# Designing a nanobody against a SnoaL-like protein

The target is a SnoaL-like domain-containing protein from Raineyella, possibly just one domain of it. The binding site spans helices, a strand and nearby loops.

Target sequence: MDISGDLSALFETYSTLLAEGDLDHLARLYVYPAMVIAPHARLVVADQDQTRRFFAGSLKGYAEKGIVASQPAVTWSDQPGRGVAAAYVTFTNLDAEGREVNQEHYCYQLVQIDGWWKIATITPLLA

Starting nanobody: QVQLVESGGGLVQAGGSLRLSCAASGFISINGAMYWYRQAPGKEREWVAAIQLKGGNTEYADSVKGRFTISRDNAKNTVYLQMNSLKPEDTAVYYCYVVNGRRYWGQGTQVTVSA

Predicted structure:
Amino acid sequence: MDISGDLSALFETYSTLLAEGDLDHLARLYVYPAMVIAPHARLVVADQDQTRRFFAGSLKGYAEKGIVASQPAVTWSDQPGRGVAAAYVTFTNLDAEGREVNQEHYCYQLVQIDGWWKIATITPLLA
Amino acid sequence: QVQLVESGGGLVQAGGSLRLSCAASGFISINGAMYWYRQAPGKEREWVAAIQLKGGNTEYADSVKGRFTISRDNAKNTVYLQMNSLKPEDTAVYYCYVVNGRRYWGQGTQVTVSA
């Protein structure tokens, strides 16, 4: 009924897995193919290996900035049809002292596969 | 704080069955999921099965589909893994796992499948 709790749990899992470097589990949160859609890029993500490589790069960037944790907030969500959803998520990235380093904002499209919400489309939202 | 305790492991002949249990203590969100992983000697830990606590939807690794069944009893905060048609390659330490603010692992339970 209320997908807000389901999506919050998904993104809390997402952030925990990324912070701990569990890229195999993180890649299972996506359906394939998935797509990054942004003004400067339209990228097909064909399989779990491509997702793992993308996030390995993200972890390097976070390490360079001293980011060790990320806290998600689903700021908006909607389920326009059975098995499809959209969400805006803000990630607050934290250093080892728990101080905010920056924020990232995304729009996601999600699909439900065998009862499991999976990320299908990722749009980074620029400030 | 979550603690996970696995039980039910043992020695079994190929073709046999075992039922593993994972008792959780502490708070786990009903919107979360619980997982079984396994680690064979000399190999990386690998995902086996998952269950959503709300709704009971399941997901399985290809290597165990049709042979293993994950289930849960939310009143007891317990997840089960029914393992049928066991093969020697199923020999591993089986771990219960949950993501609930952080990753929590049980201590593991040994399953040994003899030829």
């Amino acid at each position: 009924m209320d997908i807000s709790g389901d999506l919050s749990a998904l993104f809390e899992t997402y952030s925990t897995l990324l912070a701990e470097g569990d890229l195999d589990h993180l890649a299972r949160l996506y359906v394939y193919p998935a797509m990054v859609i942004a003004p400067h890029a339209r990228l097909v993500v064909a399989d779990q290996d491509q997702t793992r490589r993308f996030f390995a790069g993200s972890l390097k960037g976070y390490a360079e900035k001293g980011i060790v944790a990320s806290q998600p907030a689903v700021t908006w969500s909607d389920q326009p049809g059975r098995g499809v959803a959209a969400a805006y998520v803000t990630f607050t990235n934290l250093d080892a002292e728990g101080r905010e380093v920056n924020q990232e904002h995304y729009c996601y499209q999600l699909v439900q596969i065998d009862g499991w919400w999976k990320i299908a489309t990722i749009t980074p939202l620029l400030a | 704080q979550v603690q996970l305790v696995e039980s039910g492991g043992g020695l079994v002949q190929a073709g046999g069955s075992l039922r593993l249990s994972c008792a959780a203590s502490g708070f786990i969100s009903i919107n979360g999921a619980m997982y079984w992983y396994r680690q064979a000697p000399g190999k990386e830990r690998e995902w086996v099965a998952a269950i959503q606590l709300k709704g009971g939807n399941t997901e399985y690794a290809d290597s165990v589909k049709g042979r293993f069944t994950i289930s849960r009893d939310n009143a007891k905060n317990t997840v089960y893994l029914q393992m049928n048609s066991l093969k020697p390659e199923d020999t591993a330490v089986y771990y219960c796992y949950v993501v609930n603010g952080r990753r929590y692992w049980g201590q593991g339970t040994q399953v040994t499948v003899s030829a």

Residues are numbered sequentially along each chain, not by an antibody scheme, and all mutations are in the binder. Every structure and outcome here is computed, and none is measured.

## R103Y

Problem: What happens when R103Y puts an aromatic ring in the starting design's CDR3?

Solution: The variant is a far poorer predicted binder and is dropped. Arginine forms salt bridges with the target's E20 and D22, whereas tyrosine only rests against target T16. Hydrogen bonds from binder Y35 and Y37 also break or switch partners, suggesting that the ring disturbs its surroundings.

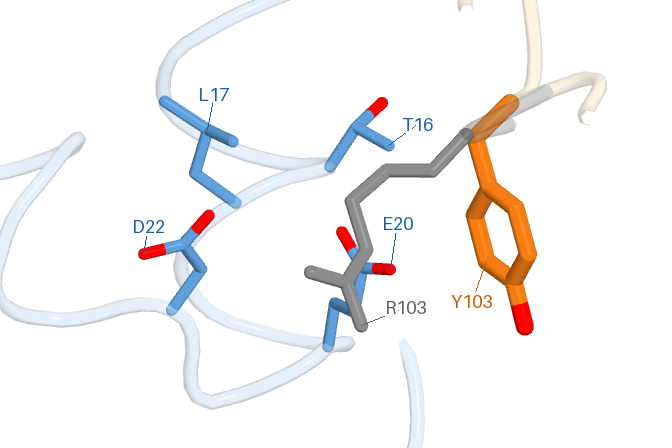
R103Y near target T16, L17, E20 and D22, with the old side chain gray, the new one orange and target residues blue. Dashes in these pictures mark polar contacts in a single prediction; the description keeps to bonds found in a majority of the models.

## G55Y

Problem: How does G55Y, which adds a large side chain to CDR2, compare with the start?

Solution: It is predicted to be beneficial and becomes the best design so far. Glycine makes no lasting contact, but tyrosine lies against target M1 and D6 and hydrogen-bonds to D6. These gains apparently outweigh the loss of binder K54's salt bridge to D6.

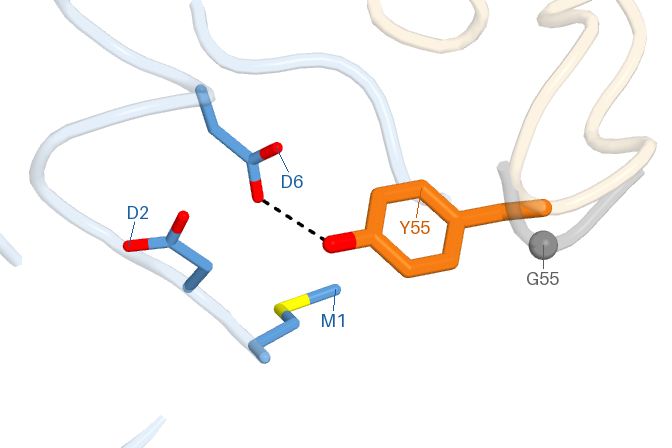
G55Y beside target M1, D2 and D6.

## Q52L

Problem: Can Q52L trade an amide in CDR2 for a hydrophobic side chain?

Solution: The variant is less likely to bind, by the model, so glutamine stays. Both residues contact target W116, but leucine cannot keep the hydrogen bond to target G115's backbone. A new bond from binder N57 to target D114's backbone seems not to compensate.

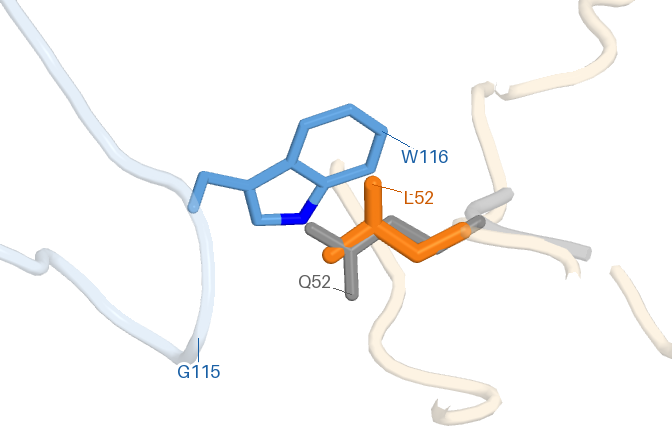
Q52L with target G115 and W116.

## A50K/Y97D/G101R

Problem: What comes of adding charges to CDR2 and CDR3 with A50K/Y97D/G101R?

Solution: The combination is predicted to destabilize the complex and is set aside. K50 contacts target W116 as alanine does, and R101 only grazes the target. D97 gives up tyrosine's hydrogen bonds to target D22 and H25, while binder Q52 loses its bond to G115. These losses may matter, but no single mutation can be blamed.

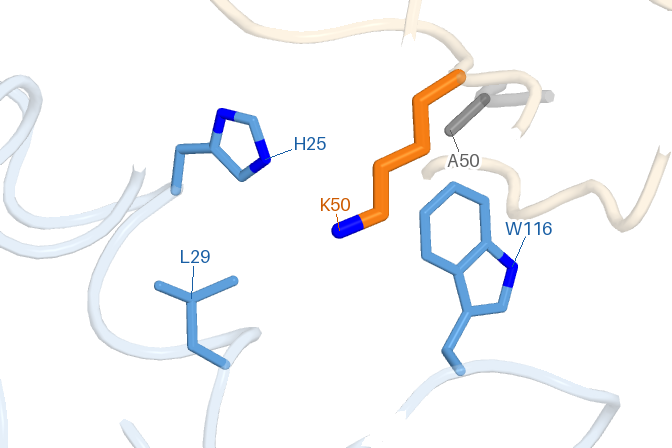
A50K among target H25, L29 and W116.

## Q52A

Problem: What if Q52A trims this CDR2 side chain to a methyl group?

Solution: The result is a much poorer predicted binder, and it is discarded. Alanine still touches target W116 but, like leucine, loses the G115 hydrogen bond. Binder Y55 also leaves target D6, although K54 regains its salt bridge there. Glutamine's amide probably helps position the loop.

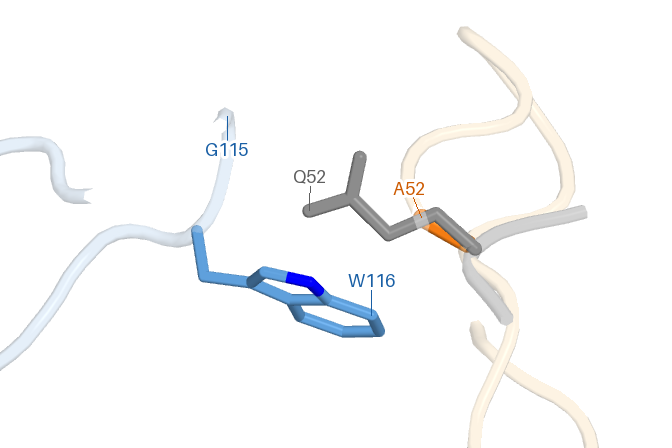
Q52A next to target G115 and W116.

## S29D/Y55S/R103G

Problem: How does S29D/Y55S/R103G, with a mutation in each CDR, fare?

Solution: It is more likely to bind, by the model, and becomes the best design so far. D29 just brushes target A9, S55 gives up tyrosine's contacts, and G103 loses the salt bridges to target E20 and D22. Meanwhile, binder Y37 moves from target R28 to D22, and binder N31 meets target G5. Removing bulk may let the binder settle differently, but the contacts do not clearly explain the gain or credit any one mutation.

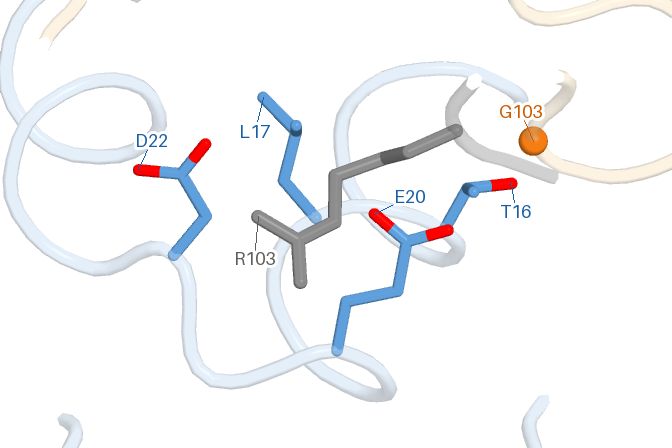
R103G near target T16, L17, E20 and D22.

## I51W

Problem: What does I51W do by enlarging a side chain in CDR2?

Solution: It is predicted to be strongly deleterious and is not kept. Isoleucine hardly reaches target W116, and with tryptophan the model cannot place the binder reliably. This position usually faces a nanobody's core, so the large ring may distort the loop.

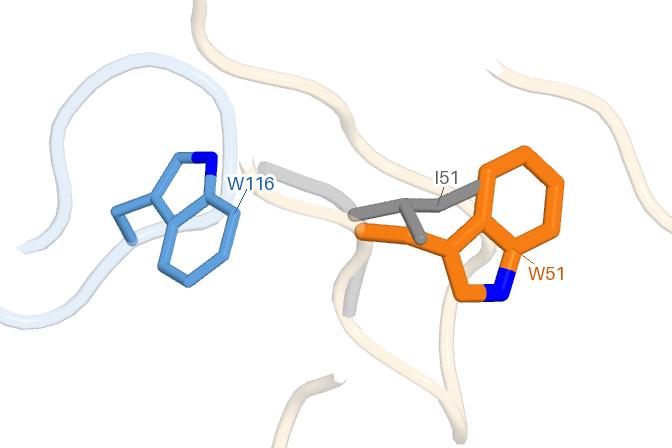
I51W with target W116.

## N57E

Problem: How does a negative charge in CDR2, from N57E, affect the design?

Solution: The variant is far less likely to bind, by the model, and is dropped. Asparagine lightly touches target D114, G115 and W116, while the glutamate variant has no dependable binding geometry. Repulsion from D114 is one possible cause.

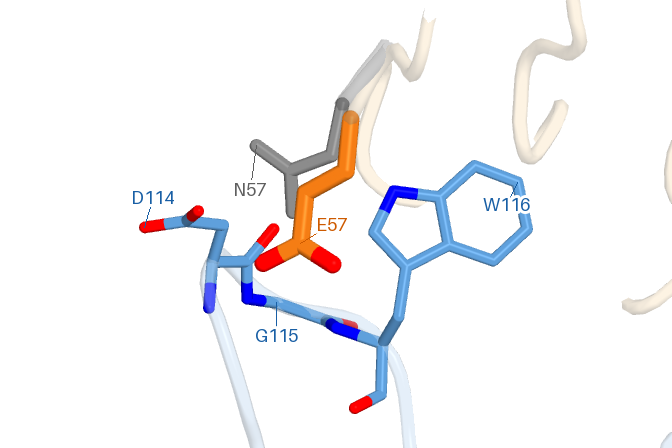
N57E laid onto the earlier design's pose, near target D114, G115 and W116.

## Y97Q

Problem: Can Y97Q replace a ring in CDR3 with a flexible amide?

Solution: The mutation is predicted to destabilize the complex severely, so tyrosine stays. In the best design so far, Y97 lies against target L17 and E20 and hydrogen-bonds to E20. With glutamine, the binder's placement becomes uncertain. The site probably suits a rigid ring with a polar tip.

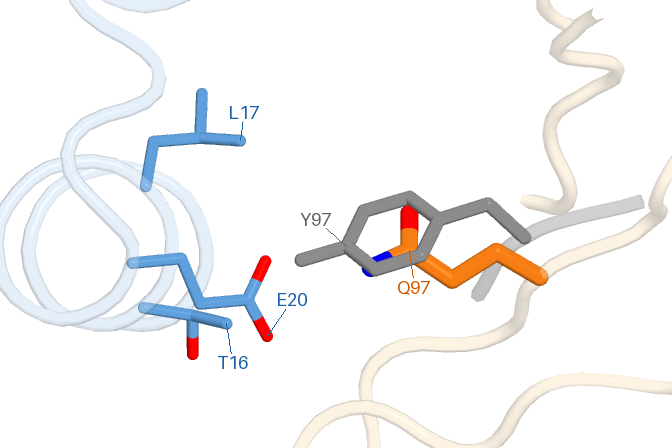
Y97Q beside target T16, L17 and E20.

## G32H

Problem: What follows when G32H adds an imidazole ring to CDR1?

Solution: The variant is a better predicted binder and becomes the best design so far. Glycine only skims target A9, whereas histidine sits against A9 and E12 and hydrogen-bonds to E12. The ring likely covers unused helix surface while giving the carboxylate a partner.

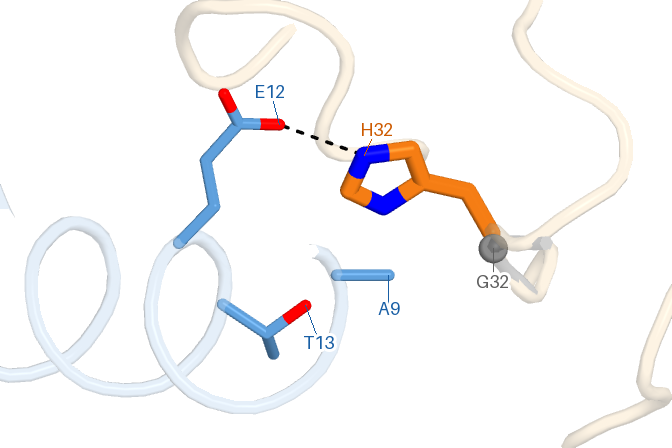
G32H with target A9, E12 and T13.

## A33V

Problem: What is the effect of A33V, a modest enlargement in CDR1?

Solution: It is predicted to be highly deleterious and is rejected. Both side chains contact target W116, but binder E59 loses a salt bridge to target R28. Valine's branching may crowd W116 and shift the binder, though the contacts explain little of so large a drop.

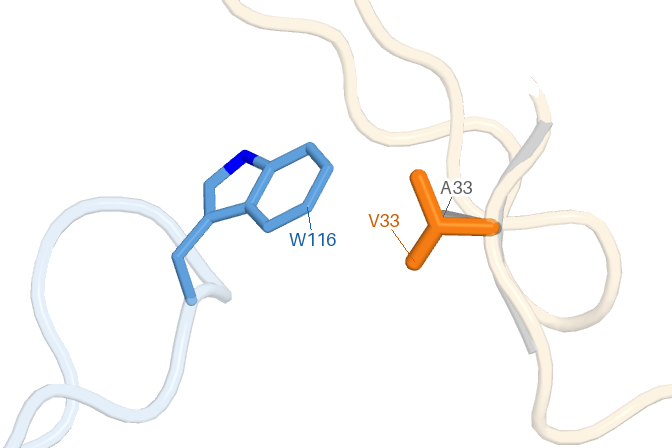
A33V next to target W116.

## I51N

Problem: What if I51N makes this CDR2 position polar?

Solution: It is predicted to be neutral, and the best design so far keeps isoleucine. Either residue makes only slight contact with target W116, which binder N57 now rests against. Given the tryptophan result, size may matter more here than polarity.

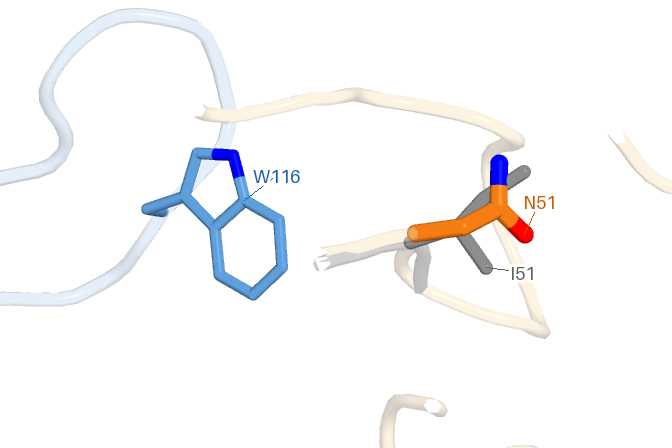
I51N near target W116.

## K54G/Y97F/N100R

Problem: How does K54G/Y97F/N100R, spanning CDR2 and CDR3, compare?

Solution: It is much less likely to bind, by the model, and is set aside. G54 loses lysine's salt bridge to target D6. F97 keeps target L17 but lacks the hydroxyl that bonds to E20. R100, like asparagine, only grazes target E12, and binder H32 loses its packing there. The missing polar bonds are plausible causes, but their effects cannot be separated.

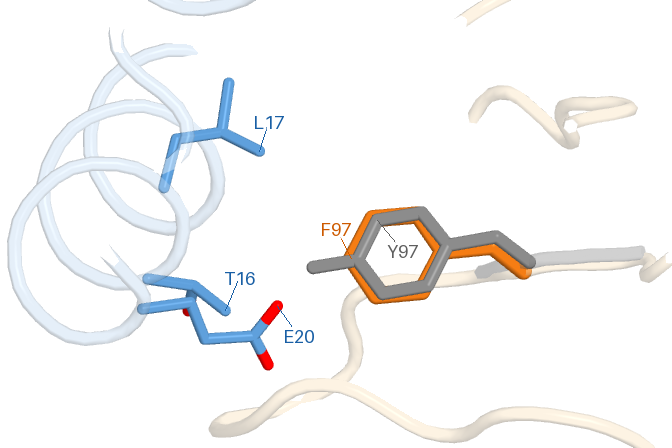
Y97F beside target T16, L17 and E20.

## N31S/H32N/Q52N

Problem: What happens when N31S/H32N/Q52N shrinks polar side chains in CDR1 and CDR2?

Solution: The set is predicted to destabilize the complex greatly and is not kept. S31 retains only a light touch on target G5, and N32 loses histidine's packing and its bond to target E12. N52 contacts target W116 but misses the G115 hydrogen bond. The shorter side chains probably lack reach, though none is tested alone.

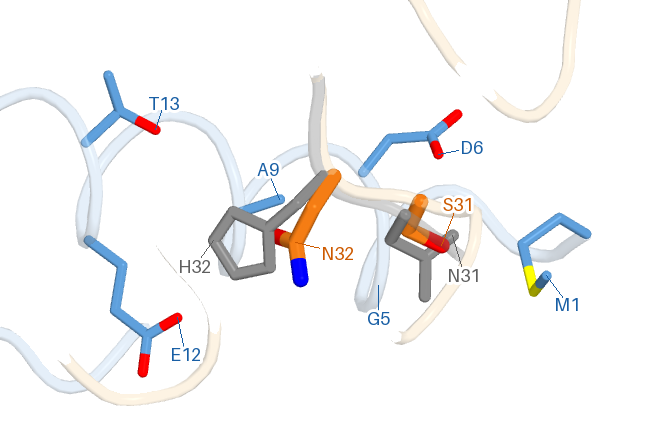
H32N and N31S near target G5, D6, A9 and E12.

## A50F/N57S/N100G

Problem: What results from A50F/N57S/N100G, which adds a ring to CDR2 and trims side chains in CDR2 and CDR3?

Solution: The variant is a far poorer predicted binder and is dropped. The binder docks differently: position 50 leaves target W116 for H40 and A41, S57 has no lasting contact, and G100 skims target F54 and S58. Phenylalanine may be too large beside W116, but the other mutations could contribute.

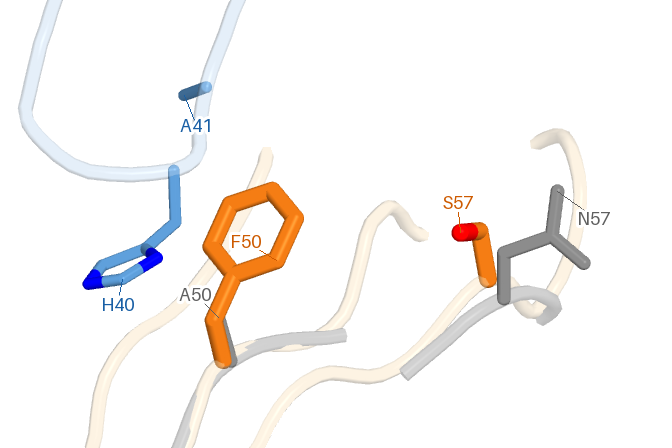
A50F and N57S, with the old binder laid onto the new pose, near target H40 and A41.

## The final design

The best design overall is the start plus S29D/G32H/G55S/R103G. It is a far better predicted binder than the start, with a confidently modelled interface.

Final sequence: QVQLVESGGGLVQAGGSLRLSCAASGFIDINHAMYWYRQAPGKEREWVAAIQLKSGNTEYADSVKGRFTISRDNAKNTVYLQMNSLKPEDTAVYYCYVVNGRGYWGQGTQVTVSA

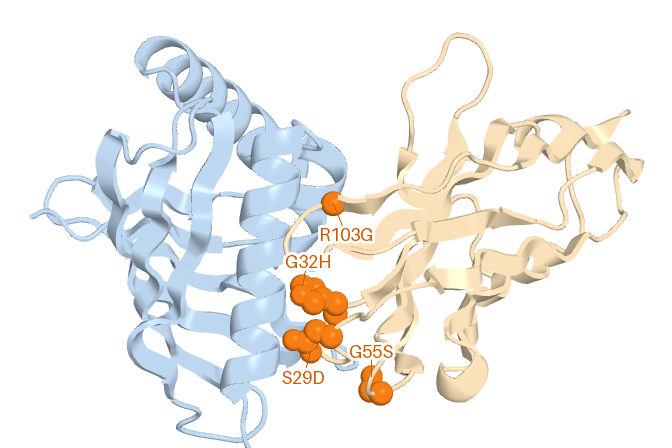
The final complex, with the target pale blue, the binder pale orange and side chains that differ from the start as orange spheres.

## What this target wants

Around target W116, the predictions favor small side chains at binder positions 33 and 50, plus a glutamine at 52 long enough to bond to target G115's backbone. Binder T58 adds a backbone hydrogen bond to W116, and E59 pairs with target R28 and K118.

Along the helices, they favor hydrogen-bonding rings: binder H32 for target E12, and Y97 for target L17 and E20. Binder K54 supplies a positive charge for target D6, V99 covers target T13 and T16, and framework residues Y37 and W47 engage target D22, H25 and R28.

The predictions disfavor branching at binder position 33, tryptophan at 51, glutamate at 57, tyrosine at 103, and shorter or nonpolar replacements at 52. They also disfavor losing the tyrosine at 97. Lessons about positions 50 and 54 are less certain, since those change only alongside other mutations.